The target is an acyl-CoA thioesterase from Candidatus Bathyarchaeota, possibly a single domain of it.

Target sequence: MEVLSVKIEVKVRSYDFDPLGVTHFLSYFRFVSEAFEELMEAAVRRKAMPKPGVRPKAIEVFSVSLPITKAECRYLASTRFGEILEVKPELEDVQPSHLTIKYNIYRKSNGQLVAEAHTRHAAVDKS

Starting minibinder: MAAEIGPALFPGRDHEWLVILFEDASGRPRFHSRQLPADPSEEELERAAREAEEEVERLAAER

In silico complex, binder last:
């Protein structure tokens, strides 16, 4: 399970607030974006271990940044300034033209699931 | 040519994904994937990567 687990911690910042004093809904997409970057970096690190006959193109994958074609977030509990959230991305589905990543977002202090998100990414070759 | 981005490992829910980004015979970018058990051995990884590369070579050559 440790090898399967990628996570980041994000701190809810003062600029993440909405007028109600809770985390603005748009800020969760920043958290998602940061988790996506860590997922790609983790995949690069694990692949970068040398394998005979496999060319290391991890830099190229990271550089092209798989474009998002859909993003959604389901808000289960509010969060507030100063909280630390754990965002755990995992690959949910892979199709020839796209892949889908699921993000489980937890309040670190008590382990509560506060949001679930998904991103869909297209396959592109960008230079 | 067949494999543009070599195998990378991604966490799934209770397994791992081996994923290759390649260009198909029509010139379109595509993903190819295989599921692996959690914490696969070096031998399992090498076999899966080799088999995935072979399949990508075939898919890239199809018309």
């Amino acid at each position: 399970m440790e090898v399967l687990s990628v996570k980041i911690e994000v701190k809810v910042r003062s600029y993440d607030f909405d007028p109600l004093g809770v985390t603005h809904f748009l800020s969760y997409f920043r958290f998602v974006s940061e988790a996506f970057e860590e997922l790609m970096e983790a995949a690069v690190r694990r692949k970068a271990m040398p394998k005979p006959g496999v060319r290391p193109k991890a830099i190229e994958v990271f550089s092209v940044s798989l474009p998002i074609t859909k993003a959604e977030c389901r808000y289960l509990a509010s969060t507030r300034f100063g909280e630390i959230l754990e965002v755990k991305p995992e690959l949910e589905d892979v199709q020839p033209s796209h892949l889908t990543i699921k993000y489980n977002i937890y309040r670190k202090s008590n382990g509560q699931l506060v949001a679930e998100a998904h991103t869909r990414h297209a396959a592109v070759d960008k230079s | 040519m067949a494999a543009e981005i070599g195998p990378a490992l991604f966490p799934g829910r209770d397994h791992e994904w081996l994923v290759i980004l390649f260009e198909d015979a029509s010139g379109r970018p595509r993903f190819h994937s295989r599921q692996l058990p959690a914490d696969p051995s070096e031998e399992e990884l090498e076999r899966a990567a080799r088999e995935a590369e072979e399949e990508v070579e075939r898919l890239a050559a199809e018309r």

Every structure and binding effect below comes from a computer model's assessment of the interface, and none is measured.

## Variant 1: Pro11

What does P11Q do in the binder's first strand?

Result: Predicted binding is unchanged. Pro11 packs against the target's Leu4, Val6 and Leu39. Gln11 gives up that packing, keeps the backbone hydrogen bond to target Leu91 and adds one to Leu4. The binder shifts, losing its Glu16 salt bridge to target Arg46, so gains and losses may cancel.

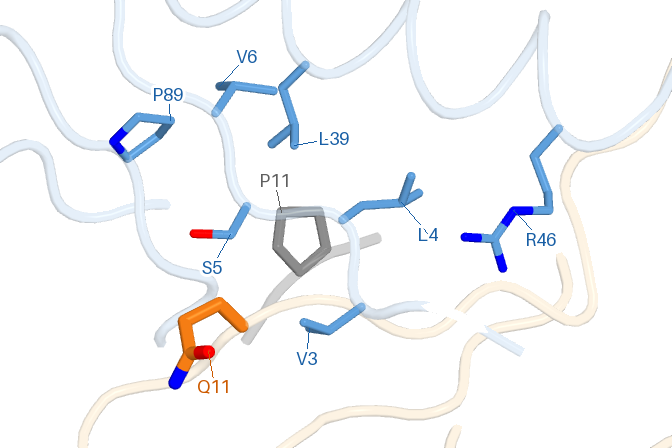
P11Q near target Leu4, Val6 and Leu39, with the old side chain gray, the new one orange and target residues blue. In every panel, a dashed line is a polar contact in that particular model; the text counts only contacts that most of the models share.

## Variant 2: Arg13 and Phe31

How does the binder respond to R13E/F31P?

Result: The calculation has no real preference. Loop position 13 only grazes the target either way. In the third strand, Pro31 keeps Phe31's contacts with target Leu66, Val94, His98 and Leu99, but loses the rest, including a backbone hydrogen bond to Pro96. The binder repositions, and a new salt bridge from its Arg28 to target Asp125 may compensate.

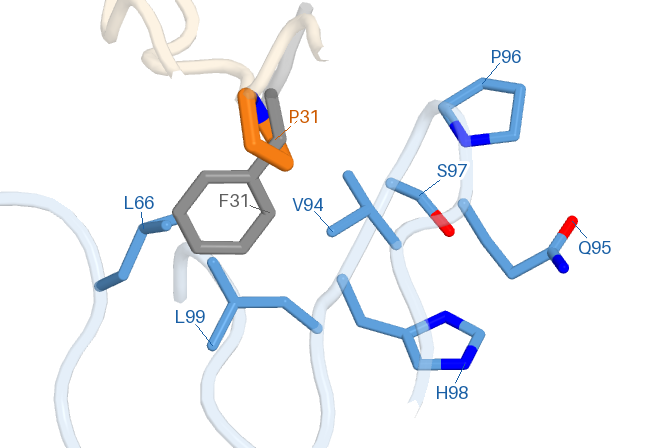
F31P beside target Leu66, Val94, Pro96, His98 and Leu99.

## Variant 3: Arg13 and Leu21

What about the conservative pair R13K/L21M?

Result: Affinity is expected to stay about the same. Lys13 merely brushes target Glu90. In the second strand, Met21 retains leucine's contact with target Ala123 and also reaches Val124, so a flexible hydrophobic side chain appears acceptable here.

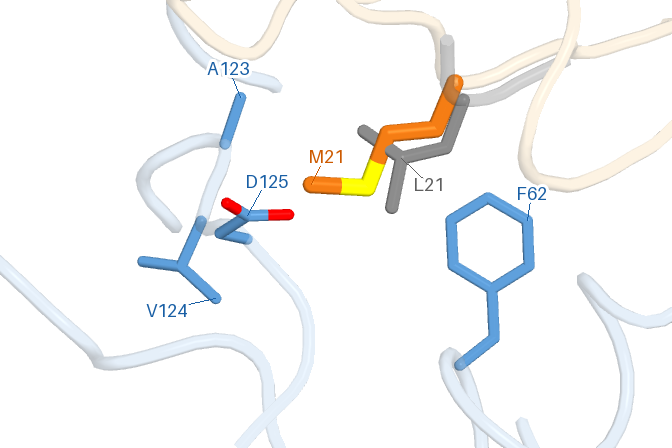
L21M near target Phe62, Ala123 and Val124.

## Variant 4: Glu16

What happens when E16R reverses a charge in the second strand?

Result: Predicted binding holds level. Glu16 packs on target Leu4 and forms a salt bridge with Arg46. Arg16 loses both and rests against Val3 as the binder shifts, suggesting that this salt bridge is dispensable.

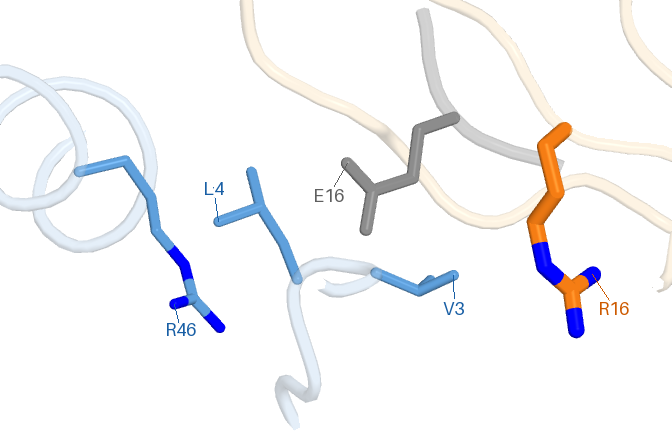
E16R with target Val3, Leu4 and Arg46.

## Variant 5: Pro11 and Arg13

How does P11E/R13A fare?

Result: By the model, it is about as likely to bind. Glu11 trades proline's packing for a hydrogen bond to target Ser5 and a salt bridge to Lys88, keeping the backbone bond to Leu91. Ala13 hardly touches the target. In the shifted pose, binder Phe10 leaves target Met40 and binder Glu16 leaves Arg46, perhaps offsetting the polar gains.

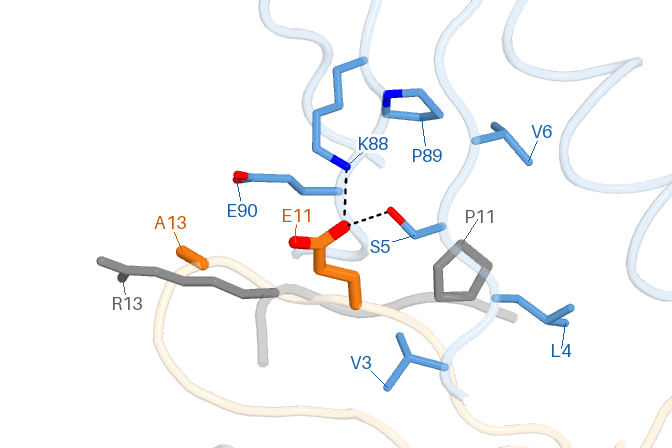
P11E/R13A near target Ser5, Lys88 and Glu90.

## Variant 6: Glu16

What does a large aromatic ring bring with E16W?

Result: The calculation sees little difference. Like arginine, Trp16 exchanges the contacts with target Leu4 and Arg46 for packing on Val3, and the binder moves. Acidic, basic and aromatic side chains all seem workable here.

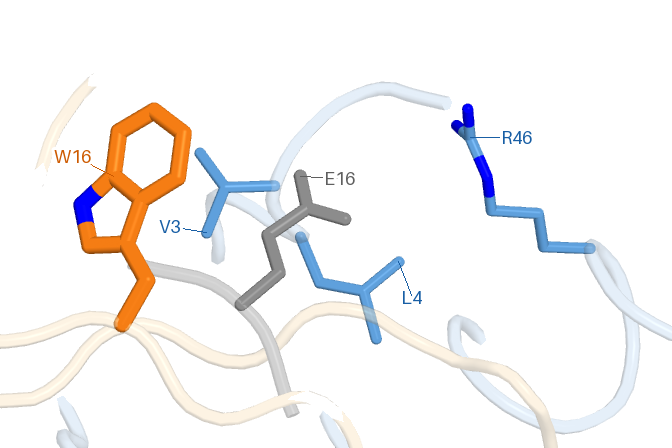
E16W with target Val3, Leu4 and Arg46.

## Variant 7: Ser33

Does S33V, in the third strand, change predicted binding?

Result: The edit is expected to reduce affinity. Serine and valine both pack on target Val94, but binder Trp17 loses its contact with Asp93. Valine's branched side chain may disturb the local fit, though the contacts offer only a thin explanation.

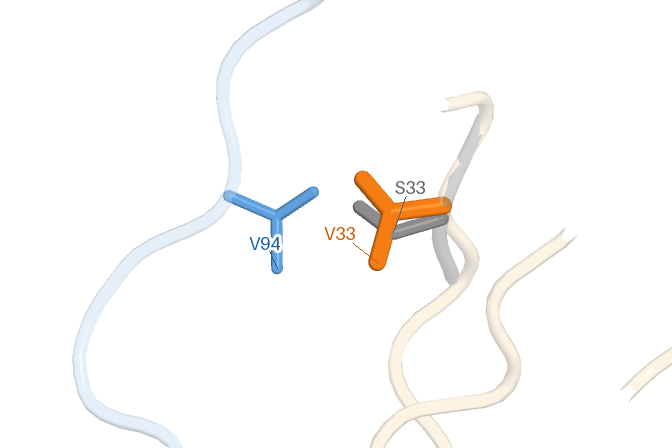
S33V beside target Val94.

## Variant 8: Pro7

What is the effect of P7R in the first strand?

Result: Predicted binding is improved, and this becomes the best design so far. Pro7 makes no lasting contact, and Arg7 only skims target Phe62, which hardly accounts for the gain. Removing proline's backbone constraint could help the strand settle. The next variants carry P7R.

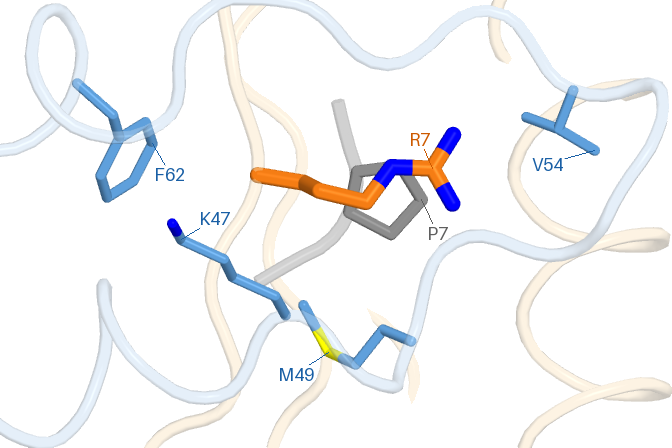
P7R near target Lys47, Met49, Val54 and Phe62.

## Variant 9: Gly6 and Phe31

How does G6P/F31L compare with the best design so far?

Result: The pair is disfavored by the calculation. Pro6 packs on target Ala58, which glycine barely reaches. Leu31 keeps much of the ring's packing and the backbone bond to target Pro96, but loses Ser97 and Ala122. A stiffer first strand or the smaller side chain at 31 could be responsible.

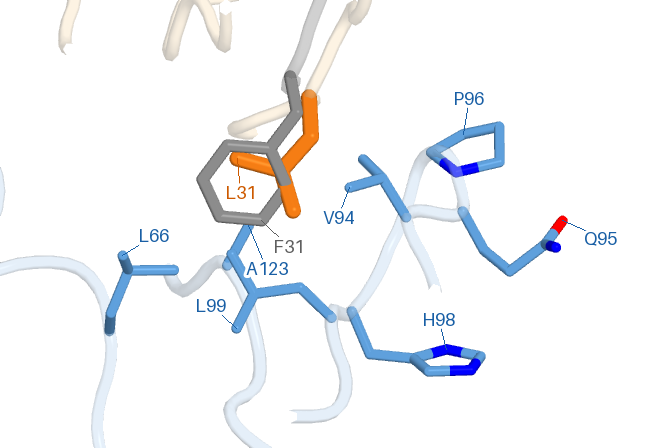
F31L among target Leu66, Val94, Leu99 and Ala123.

## Variant 10: Phe31

What happens when F31W enlarges the ring?

Result: This variant is less likely to bind, by the model. Trp31 keeps the backbone bond to target Pro96 and gains packing on Phe62 and Pro96, but loses Val94, Ser97 and Ala122. The bulkier ring probably fits this largely hydrophobic pocket less well.

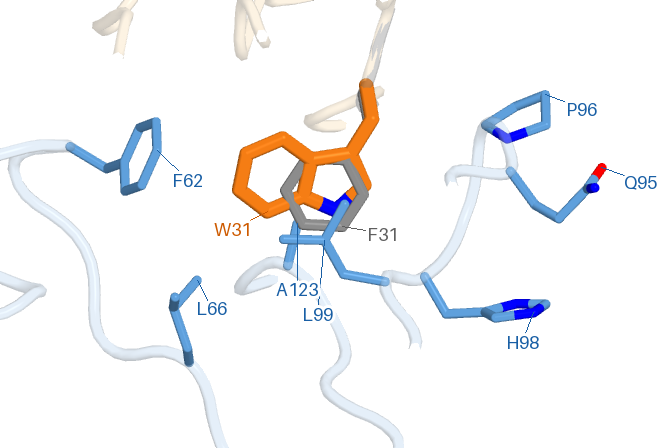
F31W among target Phe62, Leu66, Pro96 and Leu99.

## Variant 11: Leu21

What does L21R do in the second strand?

Result: Predicted binding is sharply reduced. Leu21 lies against target Phe62 and Ala123, whereas with arginine the model cannot place the binder reliably. There are no dependable new contacts to read, but burying a charge on this nonpolar patch is a plausible cause, consistent with the earlier tolerance of methionine.

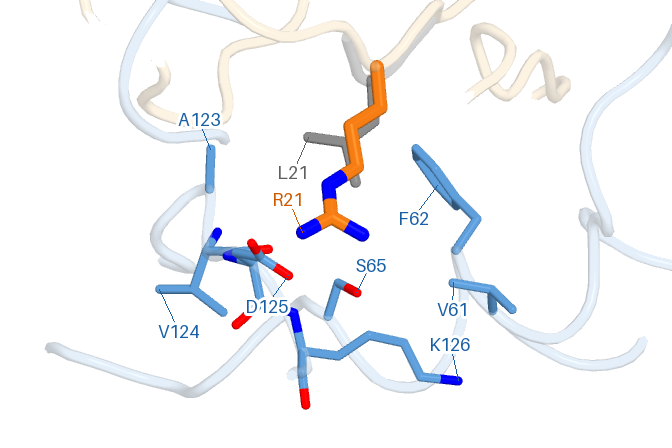
L21R laid onto the earlier design's pose, near target Phe62, Ala123 and Asp125.

## Variant 12: Arg7 and Glu46

Do the charge-preserving edits R7K/E46D matter?

Result: No clear change in affinity is expected. Lys7 packs on target Met49 in place of arginine's faint contact with Phe62. In the binder's helix, Asp46 grazes target Pro50, where glutamate has no steady partner. Arginine itself seems unnecessary at position 7, and the best design so far keeps it for lack of a gain.

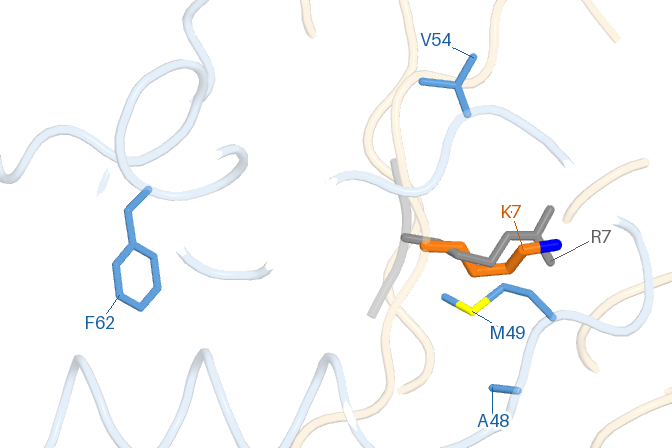
R7K near target Met49 and Phe62.

## Variant 13: Pro11 and Glu23

What comes of combining P11Q/E23R?

Result: The calculation favors the pair, and both edits join P7R in the best design so far. In the second strand, Glu23 sits near the like-charged target Asp125, and Arg23 turns that repulsion into a salt bridge. Gln11 swaps packing on target Leu4 and Leu39 for Ser5 and Val6, hydrogen bonds to the Val6 backbone and retains the bond to Leu91. Binder Ile5 also gains contact with target Asp125, and binder Arg13 with Glu90.

The charge reversal is a tempting explanation, since P11Q alone makes no difference in the starting design. But Gln11 makes different contacts here, and E23R is not tested alone, so the credit stays shared.

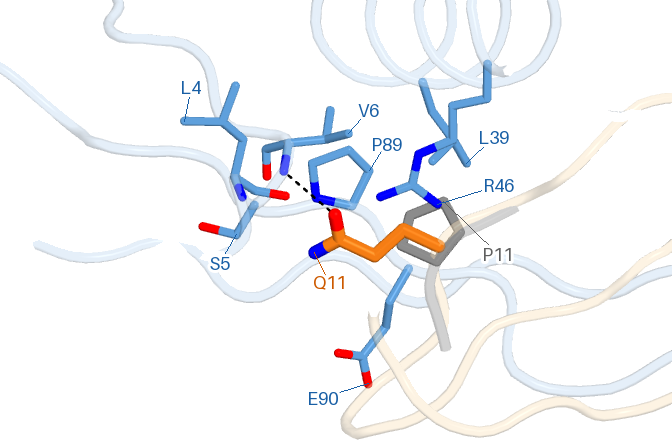
P11Q near target Leu4, Ser5, Val6 and Leu39.

## Variant 14: Ile5

How does the first strand take I5M?

Result: Predicted binding stays much the same. Ile5 packs on target Asp125, while Met5 lightly touches Val61, Ser63, Val64 and Asp125. Binder Leu21 gains target Val64, but binder Leu9 loses a backbone bond to Ala43. Either hydrophobic side chain seems to serve.

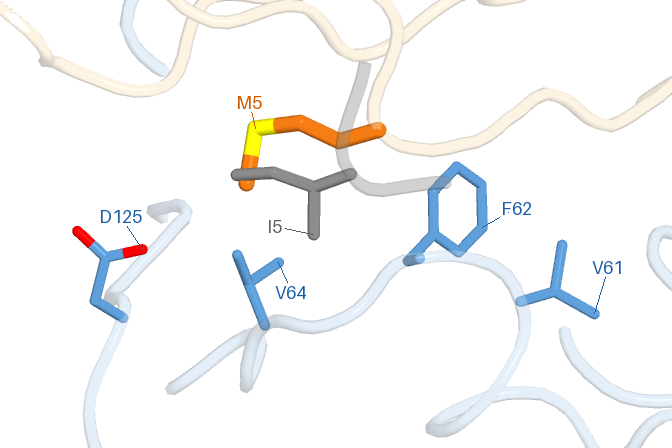
I5M near target Val61, Val64 and Asp125.

## Variant 15: Arg30 and Phe31

What does R30K/F31Y do in the third strand?

Result: Affinity is expected to fall. Lys30 packs on target Pro96 as arginine does. Tyr31 adds a hydrogen bond to the target's Ala122 backbone but loses Leu66. The binder shifts, its Ala8 leaving target Ala43 and Phe62 and its Ile5 leaving Asp125. Accommodating the hydroxyl may cost packing, although the two edits cannot be separated.

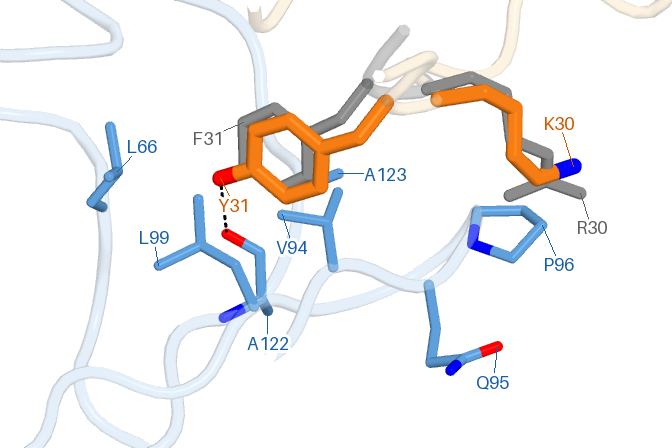
R30K/F31Y near target Leu66, Pro96 and Ala122.

## Variant 16: Ile5

What is the effect of a positive charge from I5K?

Result: The model makes this variant less likely to bind. Although Ile5 packs on the acidic target Asp125, Lys5 forms no salt bridge or other steady contact. Binder Ala8 also loses target Phe62. With methionine tolerated, the position seems to prefer a nonpolar side chain.

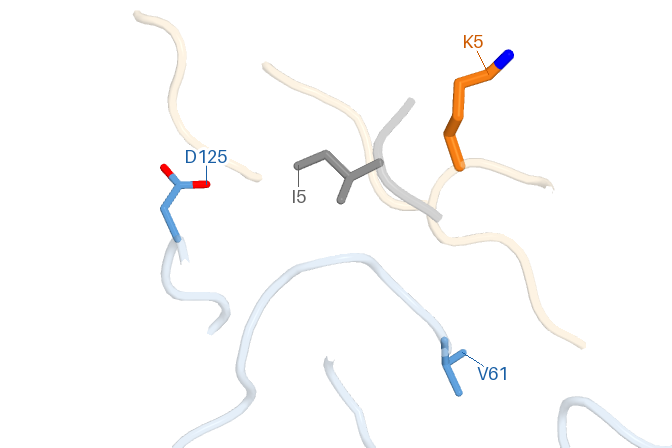
I5K near target Val61 and Asp125.

## What the predictions favor

The best design overall carries P7R/P11Q/E23R. It is expected to bind better than the start, and its interface is modelled with confidence.

Final sequence: MAAEIGRALFQGRDHEWLVILFRDASGRPRFHSRQLPADPSEEELERAAREAEEEVERLAAER

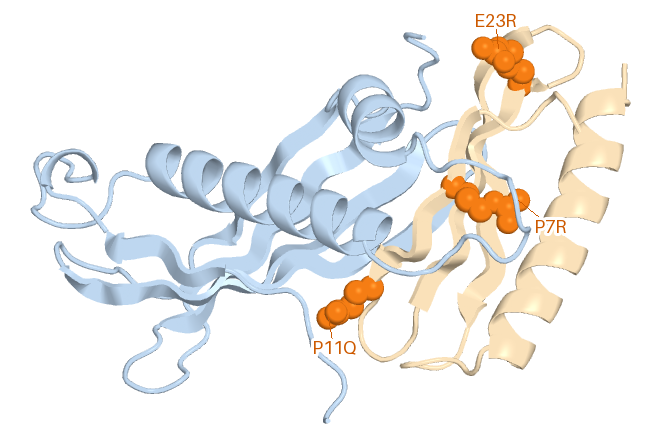
The final complex, with the target pale blue, the binder pale orange and side chains that differ from the start as orange spheres.

The predictions favor a hydrophobic core presented by the binder's strands. Phe10 packs on the target's helical Leu39, Met40, Ala43 and Phe62, and Trp17 on its strand at Leu91, Asp93 and Val94, though neither is varied here. Backbone hydrogen bonds join binder positions 9, 11 and 31 to target Ala43, Leu91 and Pro96.

Binder position 21 needs a nonpolar side chain, leucine or methionine, facing target Phe62 and Ala123. Phenylalanine is the safest choice at 31, against target Leu66, Val94 and Leu99. Tryptophan is disfavored there, as are leucine and tyrosine alongside other edits, while proline breaks even in a paired variant with a shifted pose.

Around this core, the calculation favors arginine over proline at binder position 7, with lysine apparently comparable, and Gln11 together with an Arg23 that pairs with target Asp125. Positions 13 and 16 appear permissive. Keep isoleucine or methionine at 5 and serine at 33, and avoid Lys5, Val33 and, above all, Arg21.